The starting design was an antibody Fv that the prediction could not seat in any reliable position on its target, a DUF1659 domain-containing protein from Planococcaceae. All structures and outcomes described here were computed, reflecting the quality of a predicted interface without support from experiment.

Target sequence: MAFSDFKNASIRCTYDNGLDANGKTKRKFKSYHNVKETAAAEGIFETAAILTNFGSKTLLDVEKQSAVTIYQ

Starting design: VH: EVQLVQSGAEVKKPGESLKISCKGSGYDFDFYPIGWVRQMPGKGLEWMGYILILFDLSRYSEKFKVQVTISADKSISTAYLQWSSLKASDTAMYYCARNILLPGYSLGLAVWGQGTLVTVSS VL: DIVMTQTPLSLSVTPGQPASISCRSSQSLLSKNGYTLLHWYLQKPGQSPQLLIYEASNRASGVPDRFSGSGSGTDFTLKISRVEAEDVGVYYCMQGSPSSLTFGQGTKVEIK

The two are predicted to dock like this:
């Protein structure tokens, strides 16, 4: 029987950073670490939206990235 | 019930360090920014900065940017305001406040702590 | 920074009479989403500030309907239709931009 324990989580925000020579969207990433396991989607998105409304780049995506330890 | 409870009054001398606290209860602490507001004796309110607790990201007004540090400890639902070297001009009442969630993502200060009086004198 | 200018800075009112406080911002407080980032606070003597009005015209929970807010762009007004003894204190307007919040200087309201 195997078990998993929460290890860590982070939030990755993806921003529009203009276009490359081929017309594809260039992207800028910003990561925020040490996020609680229980952080919910609404709170994550609202906080990221506050940061975006600071007047920087357009927010394209917000991801919660979690890791677990697997053991027996 | 949503509450912010601040640490007690402080009497300090110039050059000393200080860290005051603001403990939140009755809500999901990590999901709401905590701001700090200064009120010098007989004066108006001055916004100092806030922390986006979920992201551990502090923002400061230009006036206070190098003078204080805003931080939080999510494990005990507590935000902090900290000076490395106090000045007599830091004598003031200090409030913490929680943001109100608005459709325009405005930072409204809906819930306030009771205040912490800091007195810095020789 | 957005400068917030309140007038008057002090107001002495006969009980039961109306009061009006003006707040002017150095630039428009209309967000790109169409919301007005202007809020009003009251600090009663010896107390922490409390939210009265958010987004120019919305009363916060528990605020009596004798308080009303109006205005747009750069010019805003807080009105008290009939001032009561419990309304004494200092009234602050505040712009709630995520980049930098700014309070007005405050308007002290007293009873004659």
């Amino acid at each position: 029987m195997a078990f998993s324990d929460f290890k860590n989580a982070s939030i990755r925000c993806t921003y529009d950073n203009g276009l490359d020579a081929n017309g594809k969207t260039k992207r800028k990433f910003k990561s925020y670490h040490n996020v609680k396991e229980t952080a919910a989607a609404e709170g994550i998105f609202e906080t990221a939206a506050i940061l975006t409304n600071f007047g920087s780049k357009t927010l394209l995506d917000v991801e919660k990235q979690s890791a677990v330890t697997i053991y027996q | 019930e949503v509450q912010l409870v601040q640490s007690g009054a402080e009497v300090k001398k110039p050059g000393e360090s200080l860290k005051i606290s603001c403990k939140g209860s009755g809500y999901d602490f990590d999901f709401y920014p905590i701001g700090w507001v200064r009120q010098m004796p007989g004066k108006g309110l001055e916004w100092m900065g806030y922390i986006l607790i979920l992201f551990d990201l502090s923002r400061y007004s230009e006036k206070f940017k190098v003078q204080v540090t805003i931080s939080a400890d999510k494990s005990i639902s507590t935000a902090y305001l900290q000076w490395s070297s106090l000045k007599a001009s830091d004598t003031a009442m200090y409030y913490c406040a929680r943001n109100i969630l608005l459709p325009g993502y405005s930072l409204g200060l809906a819930v306030w702590g009771q205040g912490t009086l800091v007195t810095v004198s020789s | 920074d957005i400068v917030m200018t309140q007038t008057p800075l002090s107001l002495s009112v006969t009980p039961g009479q109306p009061a009006s406080i003006s707040c002017r911002s150095s630039q428009s407080l209309l967000s790109k989403n169409g919301y007005t980032l202007l809020h009003w606070y009251l600090q009663k003597p010896g107390q922490s500030p409390q939210l009265l009005i958010y987004e120019a015209s919305n009363r916060a929970s528990g605020v009596p309907d004798r308080f009303s807010g109006s205005g747009s762009g750069t010019d805003f007004t807080l009105k008290i239709s009939r001032v009561e003894a419990e309304d004494v204190g200092v009234y602050y307007c505040m712009q709630g931009s995520p980049s930098s919040l700014t309070f007005g200087q405050g308007t002290k309201v007293e009873i004659k």

Binder residues are marked VH or VL and numbered sequentially along each chain. Each variant was made from, and compared with, the best design at that point, called the parent.

## Variant 1: VH 52 and 104

VH Leu52 to Val shortened a side chain in CDR-H2, and VH Gly104 to Asp added a charge to CDR-H3. With the parent unplaced, neither old residue had assignable contacts. The predicted effect was negative. The variant also lacked a dependable position, leaving no structural explanation.

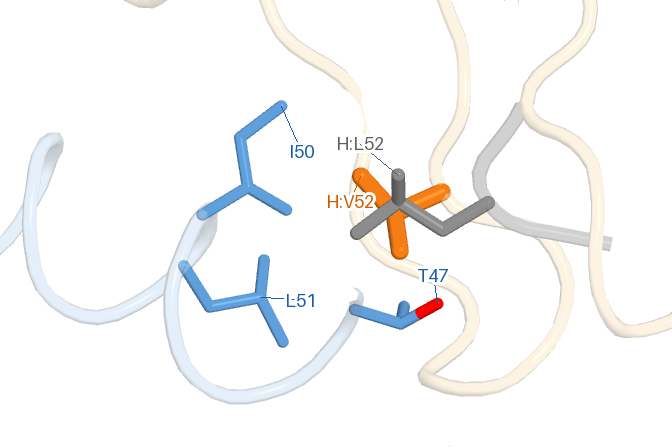
VH Leu52 to Val with target Thr47, Ile50 and Leu51, showing the old side chain in gray, the new in orange and the target residues in blue. Each close-up shows one of several predicted models, with close polar atoms joined by dashes; the text follows the consensus of the predictions, so the two can differ.

## Variant 2: VH 30 and 105

VH Asp30 to Asn removed a charge from CDR-H1, while VH Tyr105 to Pro exchanged an aromatic ring in CDR-H3 for a constrained backbone. The pair came out behind in the prediction, and the binding mode remained undefined.

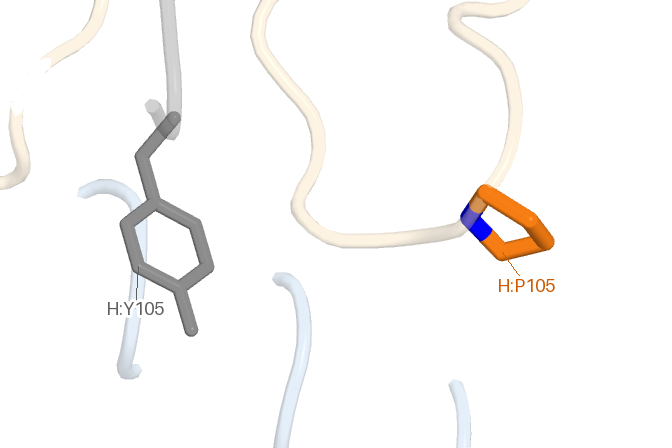
VH Tyr105 to Pro, with the parent laid onto the variant's pose and no target residue near enough to draw.

## Variant 3: VH 30, 55, 104 and 107

VH Asp30 to Ile, VH Phe55 to Tyr, VH Gly104 to Asn and VH Leu107 to Val altered all three VH loops. The result was a poorer predicted binder. No trustworthy interface emerged, and no single replacement could be blamed.

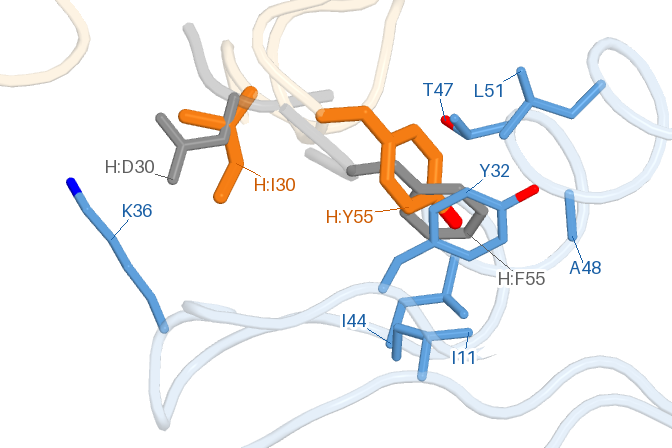
VH Phe55 to Tyr and VH Asp30 to Ile, with target Ile11, Tyr32, Lys36, Ile44, Thr47, Ala48 and Leu51.

## Variant 4: VH 54 and 105

VH Leu54 to Val and VH Tyr105 to Ile put β-branched side chains into CDR-H2 and CDR-H3. The predicted effect was about neutral, with the placement still uncertain, and the parent was retained.

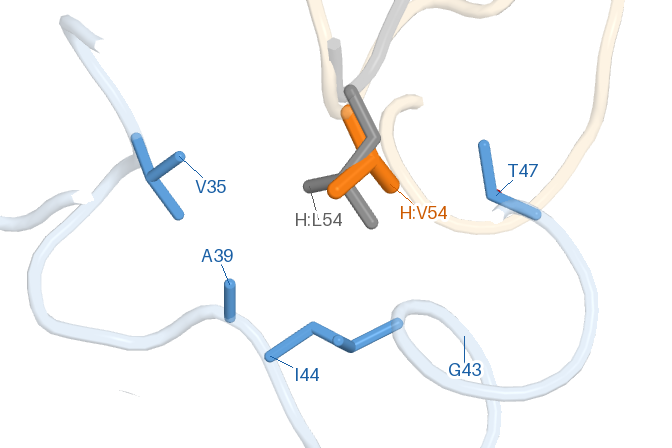
VH Leu54 to Val, with target Val35, Ala39, Gly43, Ile44 and Thr47.

## Variant 5: VH 107

VH Leu107 to Phe enlarged a hydrophobic side chain in CDR-H3. The variant came out roughly level in the prediction. The ring did not settle the Fv on the target and was not kept.

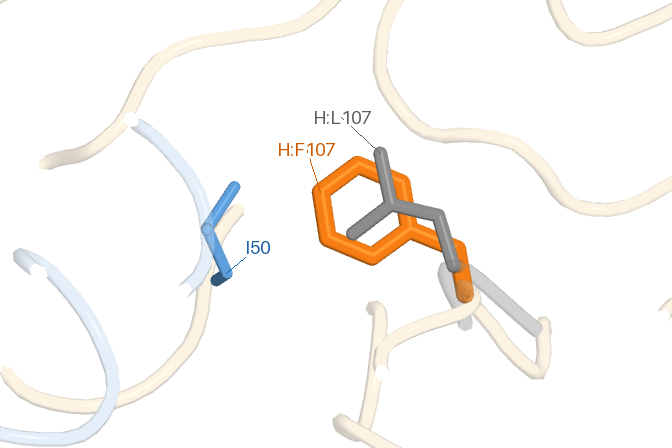
VH Leu107 to Phe, with target Ile50.

## Variant 6: VH 101

VH Leu101 to His replaced a nonpolar CDR-H3 residue, which had no assignable partner, with a polar ring. This was expected to enhance affinity, and the variant became the parent. The Fv now had a defined position, with VH His101 lying against Glu46 of the target's helix and hydrogen-bonding to it. Imidazole can donate a hydrogen bond to a carboxylate whereas leucine cannot, so this pairing probably helped to fix the orientation.

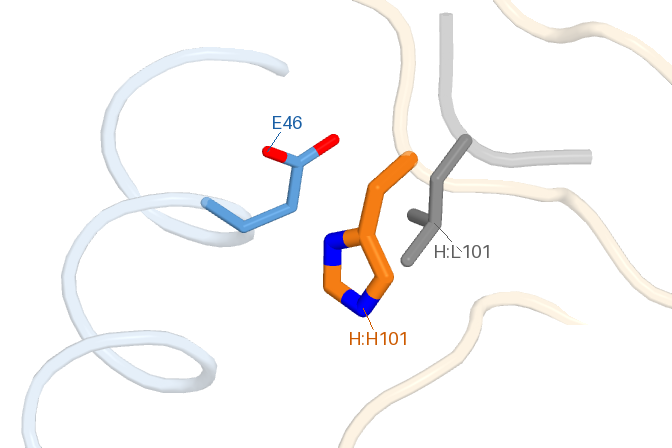
VH Leu101 to His, with target Glu46.

## Variant 7: VH 57

VH Leu57 to Val trimmed a CDR-H2 residue that rested on target Leu51. Predicted binding was essentially unchanged, and the parent stayed. The valine met target Tyr32 instead, and VH Asp28 formed a salt bridge with target Lys36. Target Ile50 gained contact with VH Leu52 but lost VH Pro33 and VH Tyr105, so gains and losses may have cancelled.

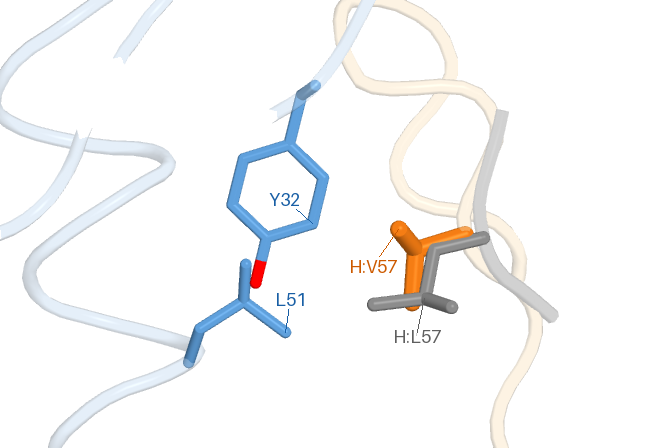
VH Leu57 to Val, with target Tyr32 and Leu51.

## Variant 8: VH 107 and 108, VL 30 and 37

The replacements were VH Leu107 to Ile, VH Gly108 to Thr, VL Leu30 to Val and VL Leu37 to Tyr. VH Leu107 had grazed target Ile50 and VL Leu37 had lain against target Phe54; the other two had no persistent partner. The variant was a better predicted binder, and all four replacements were carried forward.

The new residues kept much the same contacts. Nearby, however, VH Ser106 and VL Ser31 reached target Phe54, and VH Tyr105 reached target Asn53. A closer fit around the loop following the helix may explain the gain, although no one replacement could be credited.

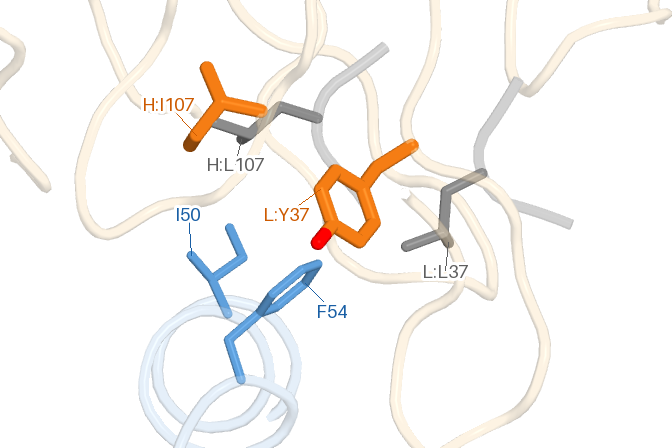
VL Leu37 to Tyr and VH Leu107 to Ile, with target Ile50 and Phe54.

## Variant 9: VH 31 and 57

VH Phe31 to Pro was combined with VH Leu57 to Val. The phenylalanine had covered target Ala39, Ala40 and Gly43, and in this parent the leucine touched target Tyr32 and Leu51. The variant came out ahead in the prediction and became the parent.

VH Pro31 retained only target Gly43, and VH Val57 only target Tyr32. VH Leu52 took over from VH Pro33 at target Ile50, and VL Lys32 lost a hydrogen bond to the backbone of target Thr52. These sparser contacts did not explain the gain. Proline may have stiffened CDR-H1, but it was never tested alone, and the valine's neutral result had come from a different parent.

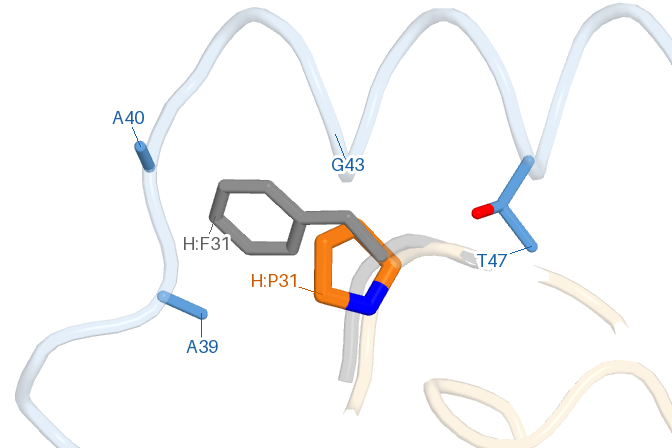
VH Phe31 to Pro, with target Ala39, Ala40, Gly43 and Thr47.

## Variant 10: VH 105

VH Tyr105 to Ser removed a ring that spanned target Glu46, Ala49 and Ile50. The replacement was expected to reduce affinity. Serine kept the latter two partners and hydrogen-bonded to target Asn53, but no longer reached target Glu46. The new bond apparently could not make up for broad coverage of the helix.

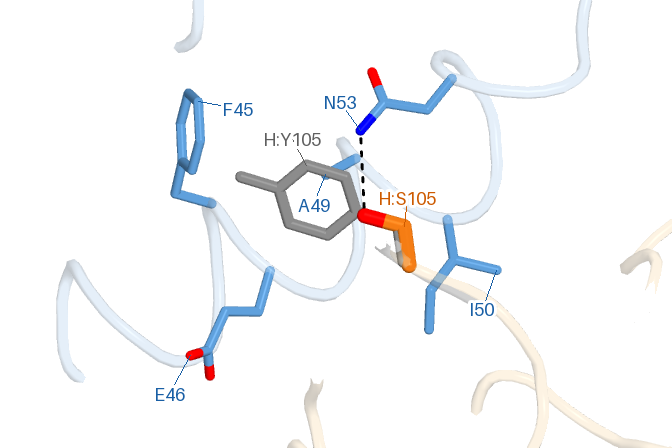
VH Tyr105 to Ser, with target Phe45, Glu46, Ala49, Ile50 and Asn53.

## Variant 11: VH 54 and VL 97

VH Leu54 to Ser accompanied VL Ser97 to Trp. The leucine had nestled against target Ile44 and Thr47, while the CDR-L3 serine had brushed target Phe54. By the model, this variant was far less likely to bind.

VH Ser54 only skimmed target Val35 and Thr47, and VL Trp97 scarcely reached target Asn53. Target Phe54 exchanged VL Ser31 and VL Tyr37 for VH Arg59 and VL Ser99. Lost hydrophobic packing in CDR-H2, rearrangement around the bulky tryptophan, or both could have been responsible.

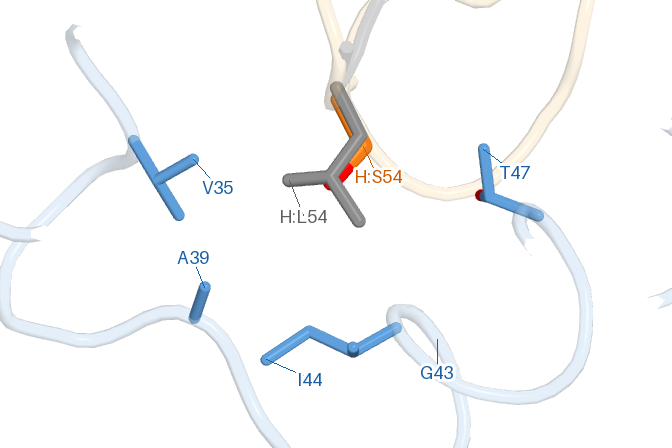
VH Leu54 to Ser, with target Val35, Ala39, Gly43, Ile44 and Thr47.

## Variant 12: VH 103, VL 30, 35 and 101

VH Pro103 to Val, VL Val30 to Leu, VL Tyr35 to Asn and VL Leu101 to Pro all altered residues without lasting target contact. The predicted effect was strongly negative.

Of the new residues, only VH Val103 reached the target, faintly, at Glu46. VH His101 and VH Tyr105 both lost their packing against that glutamate, and VL Ser31 left target Phe54, although some contacts formed elsewhere. Removing one proline and introducing another may have reshaped the loops that present the contact residues.

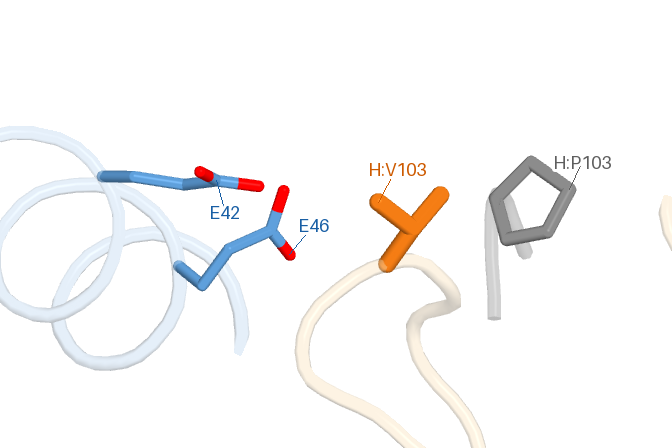
VH Pro103 to Val, with target Glu42 and Glu46 and the parent laid onto the variant's pose.

## Variant 13: VH 54, 55 and 57, VL 37

VH Leu54 to Met, VH Phe55 to Tyr and VH Val57 to Trp were joined by VL Tyr37 to Lys. Together the old VH residues had covered target Ile11, Tyr32, Ile44, Thr47, Ala48 and Leu51, while the VL tyrosine adjoined target Phe54. The variant fell far behind in the prediction.

The Fv moved on the target. VH Met54 met target Ile11 and Val35, VH Tyr55 hydrogen-bonded to the backbone of target Ile44, and VH Trp57 lay on target Leu51 and Phe54. VL Lys37 found no stable partner. The longer or bulkier VH side chains may have overfilled the site, and lysine was probably a poor substitute for an aromatic neighbour of target Phe54.

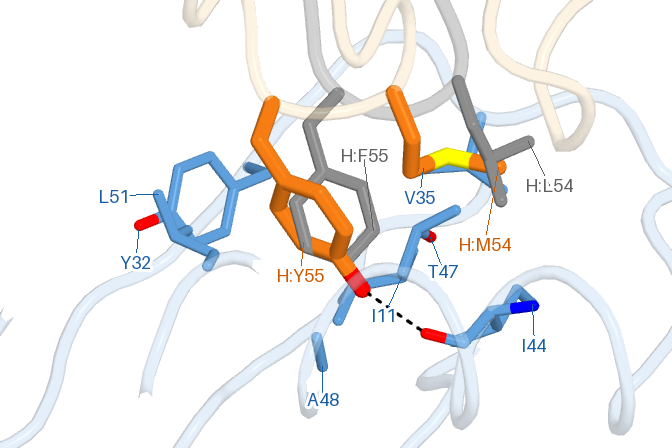
VH Phe55 to Tyr and VH Leu54 to Met, with target Ile11, Tyr32, Val35, Ile44, Thr47, Ala48 and Leu51.

## Variant 14: VH 54 and 105

VH Leu54 to Asn changed the partner of target Ile44 and Thr47, and VH Tyr105 to Leu changed that of target Glu46, Ala49 and Ile50. This was a much poorer predicted binder. Asparagine kept only target Thr47 and leucine only target Ala49, while VH Pro31 and VL Ser31 also lost contacts. Thinner packing along the helix was the likely cause, though the two contributions could not be separated.

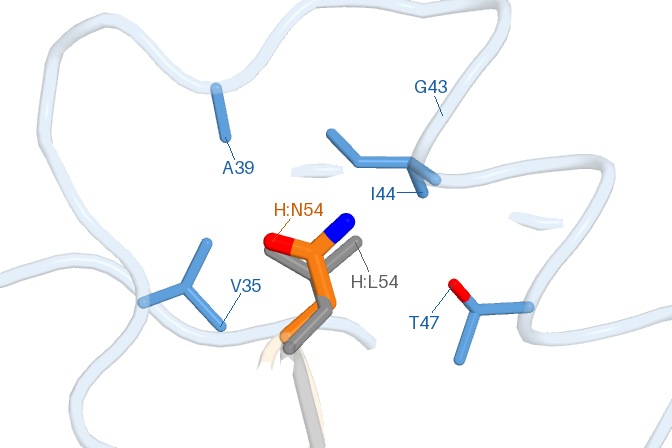
VH Leu54 to Asn, with target Val35, Ala39, Gly43, Ile44 and Thr47.

## Variant 15: VL 98

VL Pro98 to Gly removed a CDR-L3 ring that sat against target Ile50 and Phe54. The prediction hardly changed, and the parent was kept. Glycine made only glancing contact with target Phe54, which also lost VL Ser31 and VL Tyr37. A new hydrogen bond from VL Tyr37 to target Asn53 may have compensated, while VH Pro33 replaced VH Leu52 at target Ile50.

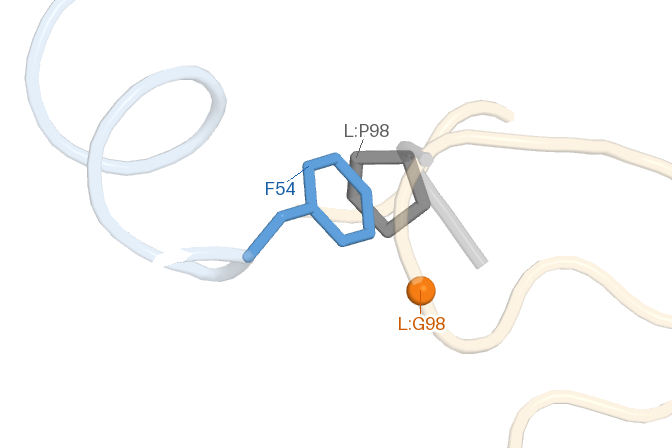
VL Pro98 to Gly, with target Phe54 and the parent laid onto the variant's pose.

## Variant 16: VH 31 and 55

VH Pro31 to His was paired with VH Phe55 to Asp. The proline had touched target Gly43, and the phenylalanine had sat among target Ile11, Tyr32, Thr47, Ala48 and Leu51. The pair was expected to reduce affinity sharply, and the Fv could no longer be placed reliably. Burying a carboxylate in that largely nonpolar site was probably costly, though the histidine may have contributed.

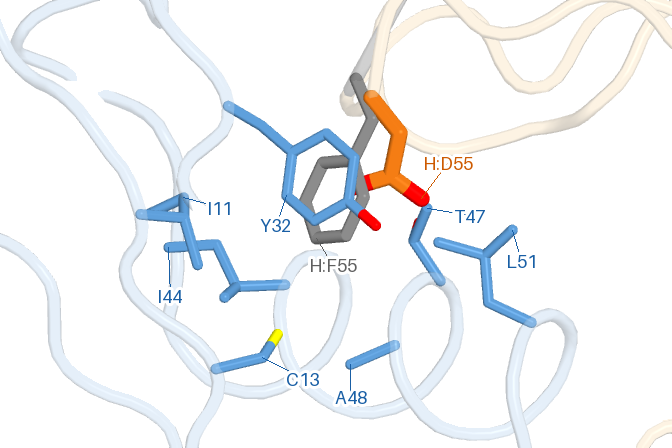
VH Phe55 to Asp, with the variant laid onto the parent's pose beside target Ile11, Cys13, Tyr32, Ile44, Thr47, Ala48 and Leu51.

## The final design and the target's preferences

Variant 9 was the best overall, a far better predicted binder than the starting design, although its interface was modelled with only moderate confidence. It carried VH Pro31, Val57, His101, Ile107 and Thr108, together with VL Val30 and Tyr37.

Final design: VH: EVQLVQSGAEVKKPGESLKISCKGSGYDFDPYPIGWVRQMPGKGLEWMGYILILFDVSRYSEKFKVQVTISADKSISTAYLQWSSLKASDTAMYYCARNIHLPGYSITLAVWGQGTLVTVSS VL: DIVMTQTPLSLSVTPGQPASISCRSSQSLVSKNGYTYLHWYLQKPGQSPQLLIYEASNRASGVPDRFSGSGSGTDFTLKISRVEAEDVGVYYCMQGSPSSLTFGQGTKVEIK

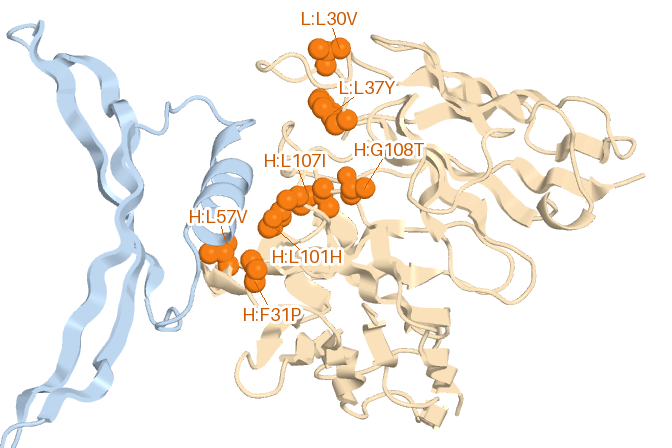
The final complex, with the target in pale blue, the binder in pale orange and side chains that differ from the start as orange spheres.

The predictions favored a hydrophobic CDR-H2 fitted against the target's helix and neighbouring strands. VH Phe55 bridged the two, VH Leu54 met target Ile44 and Thr47, and VH Leu52 covered target Thr47, Ile50 and Leu51. At VH 57, valine or leucine served. In CDR-H3, single replacements supported a hydrogen-bonding histidine at VH 101 for target Glu46 and a broad tyrosine, rather than serine, at VH 105. At the edges, VH Asp30 paired with target Lys36, VH Lys74 bonded to the backbone of target Asn34, and VL Ser31, Tyr37 and Pro98 surrounded target Phe54, the proline being dispensable.

The predictions disfavored variants with polar residues at VH 54, a negative charge at VH 55, a bulkier CDR-H2, or the proline changes at VH 103 and VL 101. Each of these was tested alongside other replacements, so its individual cost remained an inference.